Researcher: The target is 3-oxoacyl-[acyl-carrier protein] reductase from Eurotiomycetes: MGCLEKKVIVVTGAGAGFGRGIVQRLTAESATVLAVDINEEANEETRSLCSLNPGAVGTLRADITQLSAWQNILSEALSLGNDRLDVVVNCAGVVHLAGPSHEMEEDEFDRVFRVNVKPLYLSTKVIVPWWKEHEKKGLFINLSSISEPRPRPNLVWYASSKGAVTVATKGLAAEYAVDGIRYNCIRPAVGETAMLGRVLGGQDTEEGRKKLLGTIPLGRVCQPSDVANMVCFLASDEAEFITGAAFDVDGGRGVS

The starting minibinder is: MTSKEFFKKEAEKNLELIIVLADNDKEGKKKLDKEFRELRKIRRELKEKGEYNEEDQYKYAQI

Predicted complex (target, then binder):
Amino acid sequence: MGCLEKKVIVVTGAGAGFGRGIVQRLTAESATVLAVDINEEANEETRSLCSLNPGAVGTLRADITQLSAWQNILSEALSLGNDRLDVVVNCAGVVHLAGPSHEMEEDEFDRVFRVNVKPLYLSTKVIVPWWKEHEKKGLFINLSSISEPRPRPNLVWYASSKGAVTVATKGLAAEYAVDGIRYNCIRPAVGETAMLGRVLGGQDTEEGRKKLLGTIPLGRVCQPSDVANMVCFLASDEAEFITGAAFDVDGGRGVS
Amino acid sequence: MTSKEFFKKEAEKNLELIIVLADNDKEGKKKLDKEFRELRKIRRELKEKGEYNEEDQYKYAQI
Repeated sequence: MGCLEKKVIVVTGAGAGFGRGIVQRLTAESATVLAVDINEEANEETRSLCSLNPGAVGTLRADITQLSAWQNILSEALSLGNDRLDVVVNCAGVVHLAGPSHEMEEDEFDRVFRVNVKPLYLSTKVIVPWWKEHEKKGLFINLSSISEPRPRPNLVWYASSKGAVTVATKGLAAEYAVDGIRYNCIRPAVGETAMLGRVLGGQDTEEGRKKLLGTIPLGRVCQPSDVANMVCFLASDEAEFITGAAFDVDGGRGVS
Repeated sequence: MTSKEFFKKEAEKNLELIIVLADNDKEGKKKLDKEFRELRKIRRELKEKGEYNEEDQYKYAQI
């Protein structure tokens, strides 16, 4: 039996990237997972990748920026998990088009905050009352970014939205500890994607690749499995004394 | 350029920026600033045509 047996876990942004890797890892540890993504096809691809895992996967298409979506997420998680919900992983996120900070369009700024920050508020608004009313404990694991402590020029507003995620995590952890509800966040470094290989293979990339990897003391980019391993630990009973913490899963990028 | 192609190019150019910054490549940065301005024009055009779909970013988003 896996270390997350009987755990019921919601993962947003489950259709790709870190969220997909998290769903795969949690179900390999026997968790029951509700995979949530706005793209139904991508979400189903994630479920199919888990078909041989001991855990169970349900899927739900939802726009996590809407209050009604979180009401549906709670209902579906309870149905899937036999009236149990243990962990919510807020993994969905977006980045804006880079460029000088003063040139960013207002609607793009609004979108970044709406997608990256508002769901923390909405998930708290909907799920915390259910845990409290039913005298249940709970946990949120929120995806921030190493861009928060190490912001880059031209990506400032994305970094700012991740700073809000970290601050909200710490504040909500302090507020709800009395109720047995915990909040933690993870700050990954730049992730491995097919796009990275294409960019590195295009122009002047040998030297650029060395420079990028040189900024990461462990010498490689973050993989979905790196983040998923931390999520798995934080969701386990071994992490019961951990709340309000930010975990850098960044190969040392934060101190380089 | 379609909405999907826009988000693919956005992700590619954001990654190139990260590499250019790590390399302290001032000429590369200047070239990328021009490309970002062009991509921003394309984004406006897609929005004006009703063809900009935020859901198309799901595959290329980074945390």

Modeller: All structures and effects on binding here come from computation, not experiment.

Researcher: In the binder's first helix, Asp23 rests against the target's Lys211. How does Asp23 to Ala stack up against the starting design?

Modeller: Ahead of it in predicted binding, so this candidate becomes the template for further edits. Alanine still touches Lys211, and the contacts don't explain the gain.

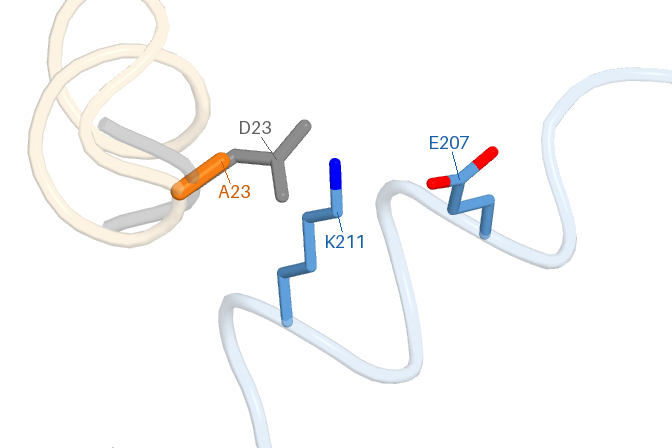
Asp23 to Ala near the target's Glu207 and Lys211, with the old side chain gray, the new one orange and target residues blue. Only one of the repeated predictions is pictured each time, with dashes for its possible hydrogen bonds; the text counts only contacts that most of the models share.

Researcher: Asn14 hydrogen-bonds to the target's backbone at His96 and Ala98, while Leu21 meets its Arg152 and Gln62 its Phe18. Is binding worse or better with Asn14 to Ser, Leu21 to Phe and Gln62 to Ile?

Modeller: Much worse, as modelled. Phe21 shifts to the target's Pro153 and Ile62 to its Val95, while Ser14 holds no steady contact. Serine may be too short to reach that backbone, though any of the edits could contribute.

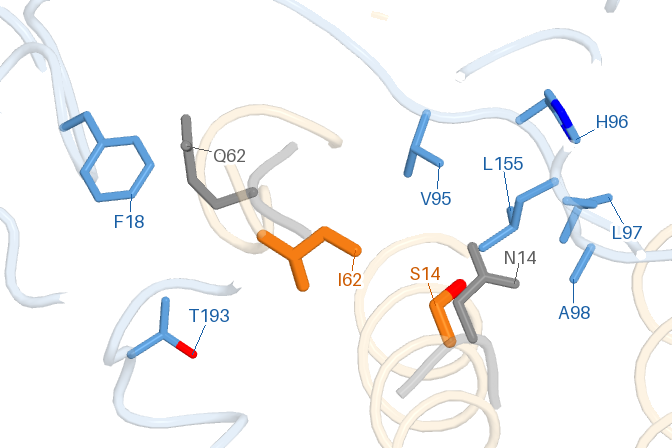
Gln62 to Ile and Asn14 to Ser, with target residues including Phe18, Val95, His96 and Ala98.

Researcher: Glu12 forms a salt bridge with the target's Arg198, and Glu55 with its Arg61. Arg37 grazes its Glu103. How do you rate Glu12 to Ala, Arg37 to Leu and Glu55 to Arg for affinity?

Modeller: Negative, in the prediction. Leu37 stays peripheral, but both bridges vanish and Arg55 faces the target's Arg61. Lost attraction and new repulsion plausibly add up.

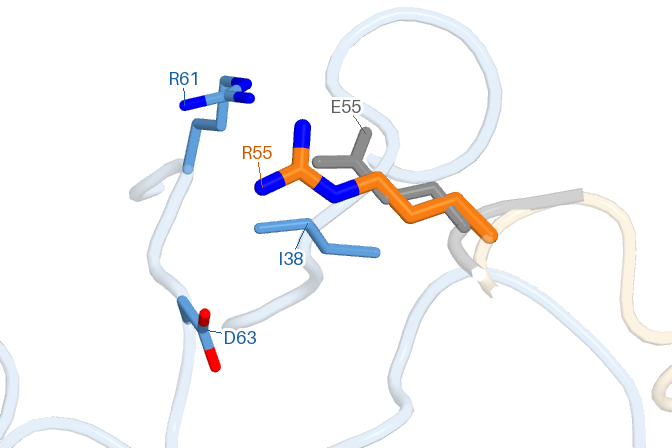
Glu55 to Arg beside the target's Ile38, Arg61 and Asp63.

Researcher: Lys8 lies by the target's Met195 and Arg198, and Leu17 against its Leu155. In the binder's tail, Gln57 hydrogen-bonds to the target's Val95 backbone and Arg111. Do Lys8 to Glu, Leu17 to Phe and Gln57 to Asp impair binding?

Modeller: No, predicted binding improves, making this the template. Glu8 removes a positive charge near the target's Arg198, Phe17 settles against its Ala98 and Asn154, and Asp57 pairs with its Arg111. Better charge matching may help, but the credit can't be divided.

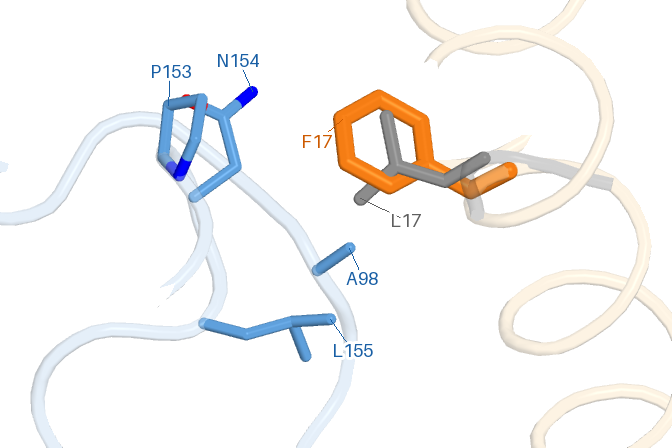
Leu17 to Phe among the target's Ala98, Pro153, Asn154 and Leu155.

Researcher: Ala22 touches the target's Leu212, and Gln62 its Phe18. From the second helix, Arg40 lies on the target's Leu97 and hydrogen-bonds to its Ala98 backbone. Are Ala22 to Tyr, Arg40 to Tyr and Gln62 to Val likely to hurt?

Modeller: Yes, they are predicted to hurt. Tyr22 adds hydrogen bonds to the target's Arg152 and Arg253, and Val62 still touches its Phe18. However, Tyr40 loses the backbone bond, which may outweigh the additions.

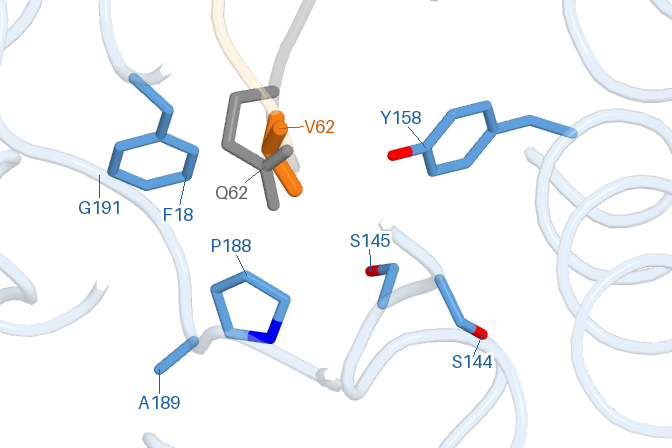
Gln62 to Val, with target residues including Phe18, Ser145 and Tyr158.

Researcher: Glu8 skims the target's Met195, Leu21 covers its Arg152 and Pro153, and Arg40 holds its Leu97 and Ala98. What happens with Glu8 to Tyr, Leu21 to Lys and Arg40 to Leu?

Modeller: Predicted binding gets far weaker, and no reliable bound arrangement emerges. I can only infer from chemistry: leucine cannot make arginine's hydrogen bond, and Lys21 could repel the target's Arg152.

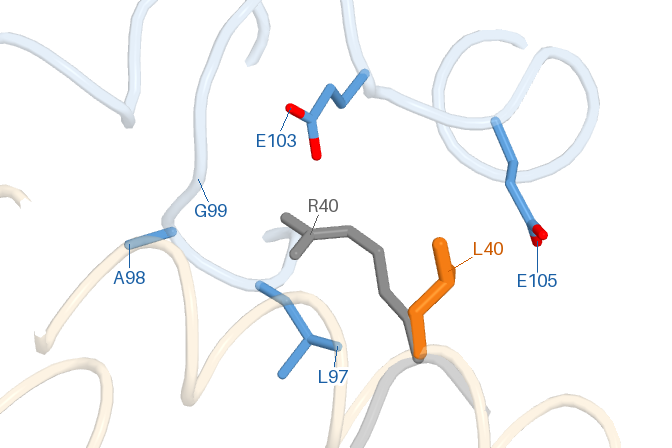
Arg40 to Leu near the target's Leu97, Ala98, Glu103 and Glu105.

Researcher: Leu15 nestles among the target's Met195, Leu196 and Val199. Phe36 covers its Leu97 and Ala98, and Asp57 pairs with its Arg111. How do Leu15 to Tyr, Phe36 to Tyr and Asp57 to Leu compare with the template?

Modeller: Far behind in predicted binding. Tyr15 hydrogen-bonds to the target's Thr193 and Tyr36 to its Glu103 backbone, but Leu57 gives up the salt bridge. That loss, or crowding around Tyr15, could be responsible.

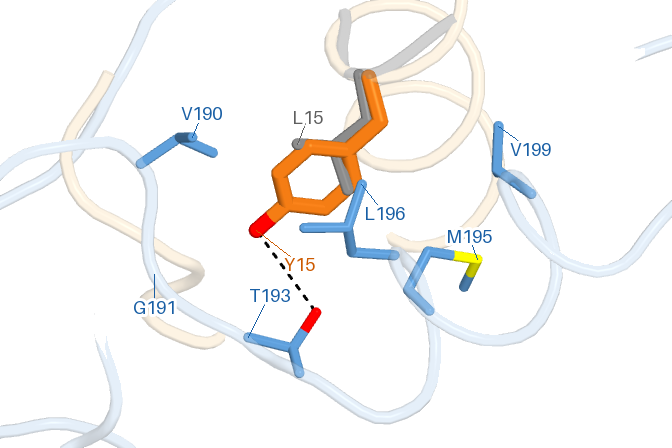
Leu15 to Tyr amid the target's Val190, Thr193, Met195, Leu196 and Val199.

Researcher: Glu10 hydrogen-bonds to the target's Leu97 backbone, near its Glu108. Glu55 pairs with the target's Arg61, and Ala61 touches its Gly93 and Val94. Is binding worse or better with Glu10 to Asp, Glu55 to Pro and Ala61 to Gly?

Modeller: Far worse by prediction, with no dependable placement of the binder. Proline cannot keep the salt bridge, and glycine may loosen the tail, but those are conjectures.

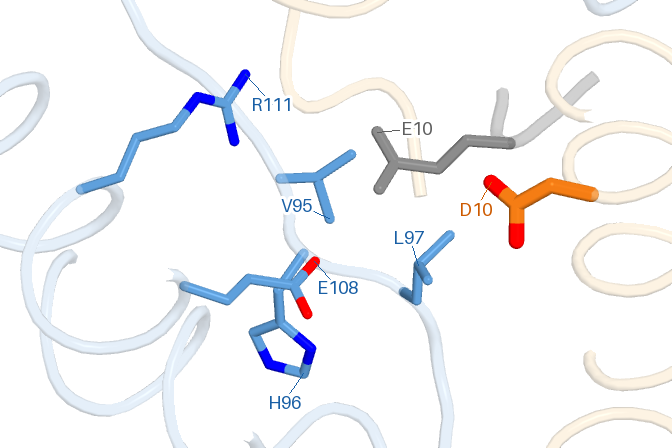
Glu10 to Asp near the target's Val95, His96, Leu97, Glu108 and Arg111.

Researcher: Besides Glu10 at the target's Leu97, Glu12 touches its Met195 and Arg43 pairs with its Asp107. How do you rate Glu10 to Asp, Glu12 to Asp and Arg43 to Tyr?

Modeller: Strongly negative for computed affinity. Asp12 pairs with the target's Arg198, but Asp10 loses the backbone bond and Tyr43 trades a salt bridge for a hydrogen bond. That acidic patch may prefer a positive partner, and aspartate may also weaken the binder's first helix.

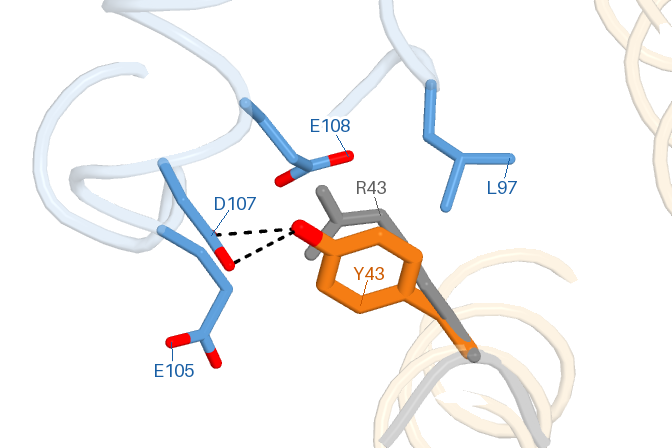
Arg43 to Tyr beside the target's Leu97, Glu105, Asp107 and Glu108.

Researcher: Glu10 bonds to the target's Leu97, Ala23 meets its Lys211, and Lys59 its Ala16. Do Glu10 to Met, Ala23 to Asp and Lys59 to Leu impair binding?

Modeller: No, modelled binding stays about level, so the template stands. Met10 lies against the target's His96 and Leu97, Asp23 pairs with its Lys211, and Leu59 only brushes its Ala16. Glu10's hydrogen bond seems replaceable, unless the edits offset one another.

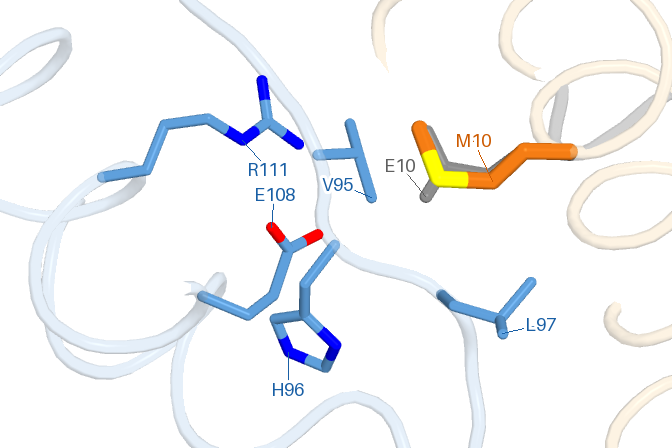
Glu10 to Met, with target residues including His96, Leu97 and Glu108.

Researcher: Is Ala23 to Asp alone, at that contact with the target's Lys211, likely to hurt?

Modeller: No, the predicted interaction is about the same, and alanine stays. Asp23 touches the target's Gly208 and Lys211 without a salt bridge. Alanine's earlier advantage apparently depends on the rest of the binder.

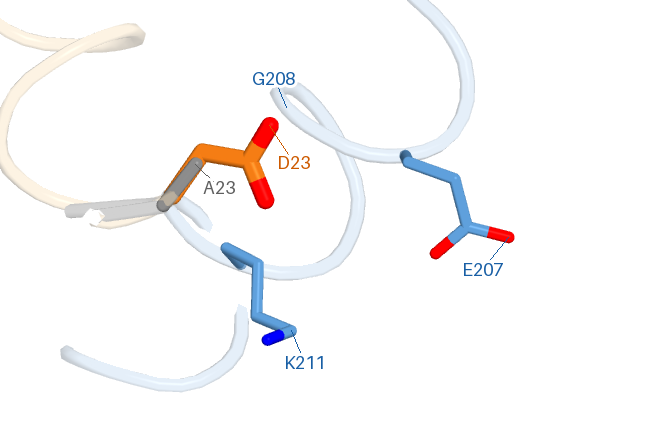
Ala23 to Asp by the target's Glu207, Gly208 and Lys211.

Researcher: Phe36 lies over the target's Leu97 and Ala98. What happens with just Phe36 to Tyr?

Modeller: Predicted binding hardly changes, and phenylalanine stays. Tyr36 reaches the target's Gly99, Pro100 and Glu103 backbone, while the binder's Phe6 and Arg40 stop packing against Leu97. These changes may cancel.

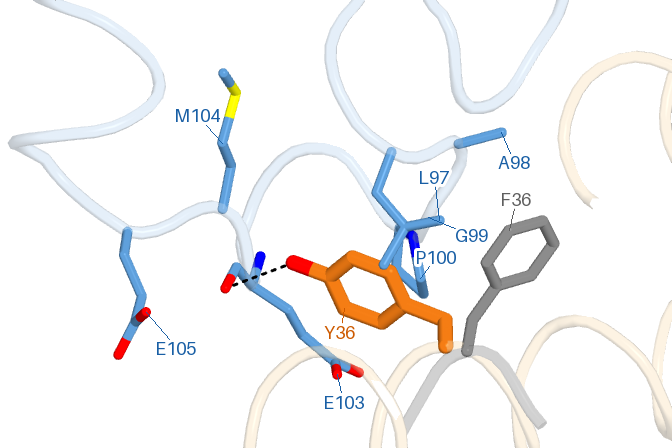
Phe36 to Tyr along the target's Leu97 to Pro100 and Glu103 to Glu105.

Researcher: Glu10 sits at the target's Leu97 near its Glu108, Asp33 grazes its Asn154, and Ala61 meets its Gly93 and Val94. How do Glu10 to Lys, Asp33 to Glu and Ala61 to Pro stack up?

Modeller: Ahead in predicted binding, and this candidate becomes the template. Lys10 hydrogen-bonds to the target's Val95 backbone, Glu33 stays peripheral, and Pro61 touches the target's Thr193. Lysine may relieve repulsion from Glu108, despite nearing the target's Arg111, and proline may stiffen the tail. Neither effect is isolated.

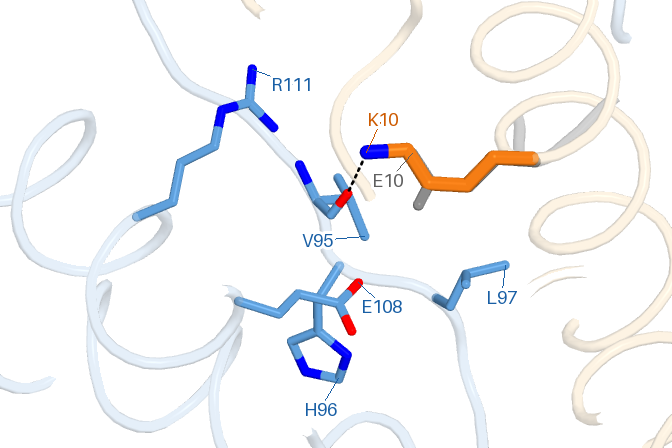
Glu10 to Lys among the target's Val95, His96, Leu97, Glu108 and Arg111.

Researcher: Leu15 still sits among the target's Met195, Leu196 and Val199. Is binding worse or better with Leu15 to Tyr alone?

Modeller: Worse, as computed. Tyr15 keeps those contacts and again reaches the target's Val190 and Thr193. The ring may be too bulky or polar for this greasy patch, and may have contributed to the earlier drop.

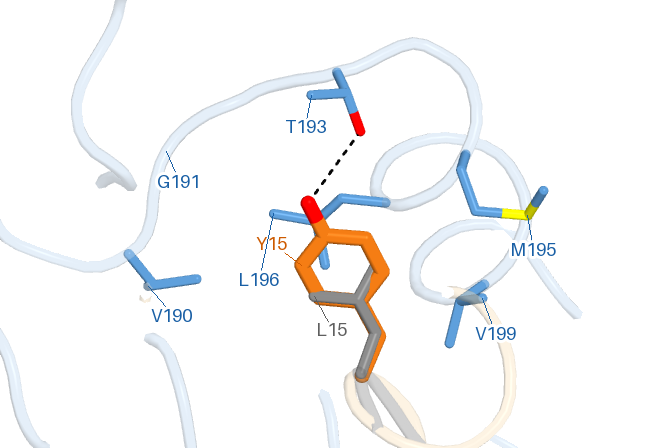
Leu15 to Tyr, with target residues including Thr193, Met195, Leu196 and Val199.

Researcher: Lys10 bonds to the target's Val95 backbone and touches its Leu97. How do you rate Lys10 to Phe?

Modeller: Negative for predicted affinity. Phe10 covers the target's Val95, His96 and Leu97 but makes no hydrogen bond, and the binder's Phe6 leaves Leu97. Since methionine appeared tolerable, a long, flexible chain may matter as well as the bond.

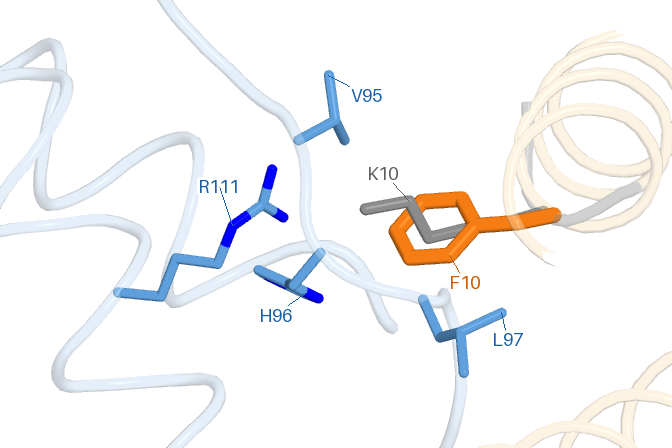
Lys10 to Phe beside the target's Val95, His96, Leu97 and Arg111.

Researcher: Ala23 remains against the target's Lys211. Does Ala23 to Lys impair binding?

Modeller: No, predicted binding is roughly unchanged, and alanine is kept. Lys23 pairs with the target's Asp204 and touches its Glu207, Gly208 and Lys211. This position seems to accept either charge.

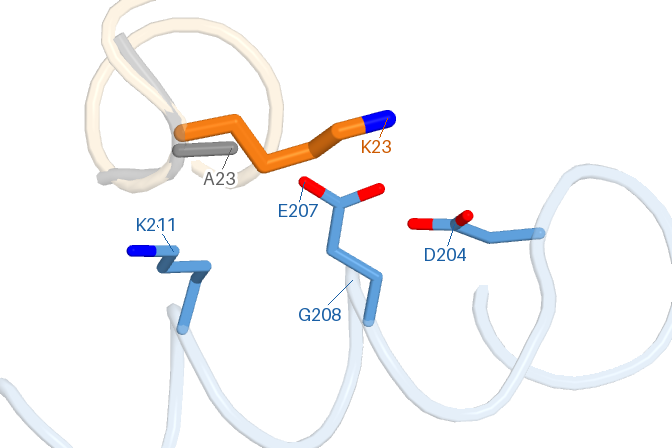
Ala23 to Lys near the target's Asp204, Glu207, Gly208 and Lys211.

Researcher: Ile18 leans on the target's Arg152. Is Ile18 to Tyr likely to hurt?

Modeller: Yes, it is expected to weaken binding. Tyr18 leaves Arg152 for the target's Val190 and Leu212, perhaps because the larger ring doesn't fit where isoleucine sits.

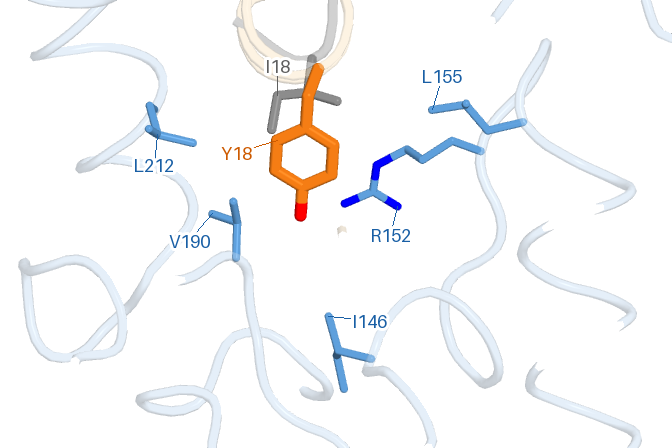
Ile18 to Tyr among the target's Ile146, Arg152, Leu155, Val190 and Leu212.

Researcher: Which design is best overall?

Modeller: The current template, whose predicted binding is far better than the starting design's. It carries Lys8 to Glu, Glu10 to Lys, Leu17 to Phe, Asp23 to Ala, Asp33 to Glu, Gln57 to Asp and Ala61 to Pro: MTSKEFFEKKAEKNLEFIIVLAANDKEGKKKLEKEFRELRKIRRELKEKGEYNEEDDYKYPQI

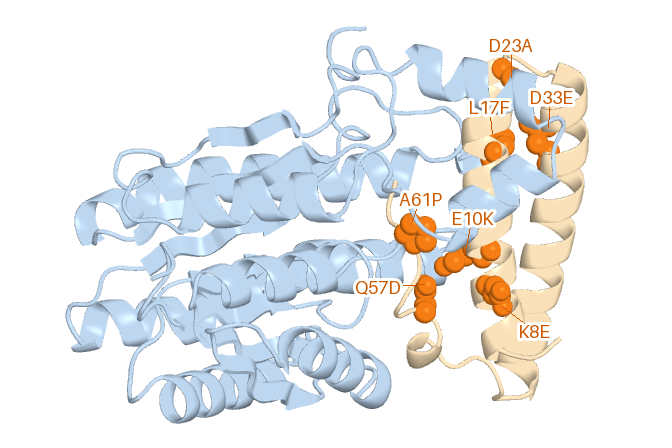
The final complex, with the target pale blue, the binder pale orange and side chains that differ from the start as orange spheres.

Researcher: What does this target want from a binder?

Modeller: The predictions favor hydrogen bonds to the target's loop from Val95 to Ala98, supplied by the binder's Lys10, Asn14 and Arg40, with Phe or Tyr at binder position 36 covering it. They favor aliphatic side chains at binder positions 15 and 18, against the target's Met195 patch and Arg152 respectively.

They also favor matched charges: the binder's Glu8, Glu55 and Asp57 face the target's Arg198, Arg61 and Arg111, and its Arg43 faces the target's Asp107. That evidence, like the case for Asn14 and Arg40, comes from combined edits. Binder position 23 is forgiving in the later templates.

The predictions argue against Phe at binder position 10, Tyr at 15 or 18 and, less certainly, Asp at 10 or giving up those charge pairs. Extra contacts alone do not make a better modelled binder.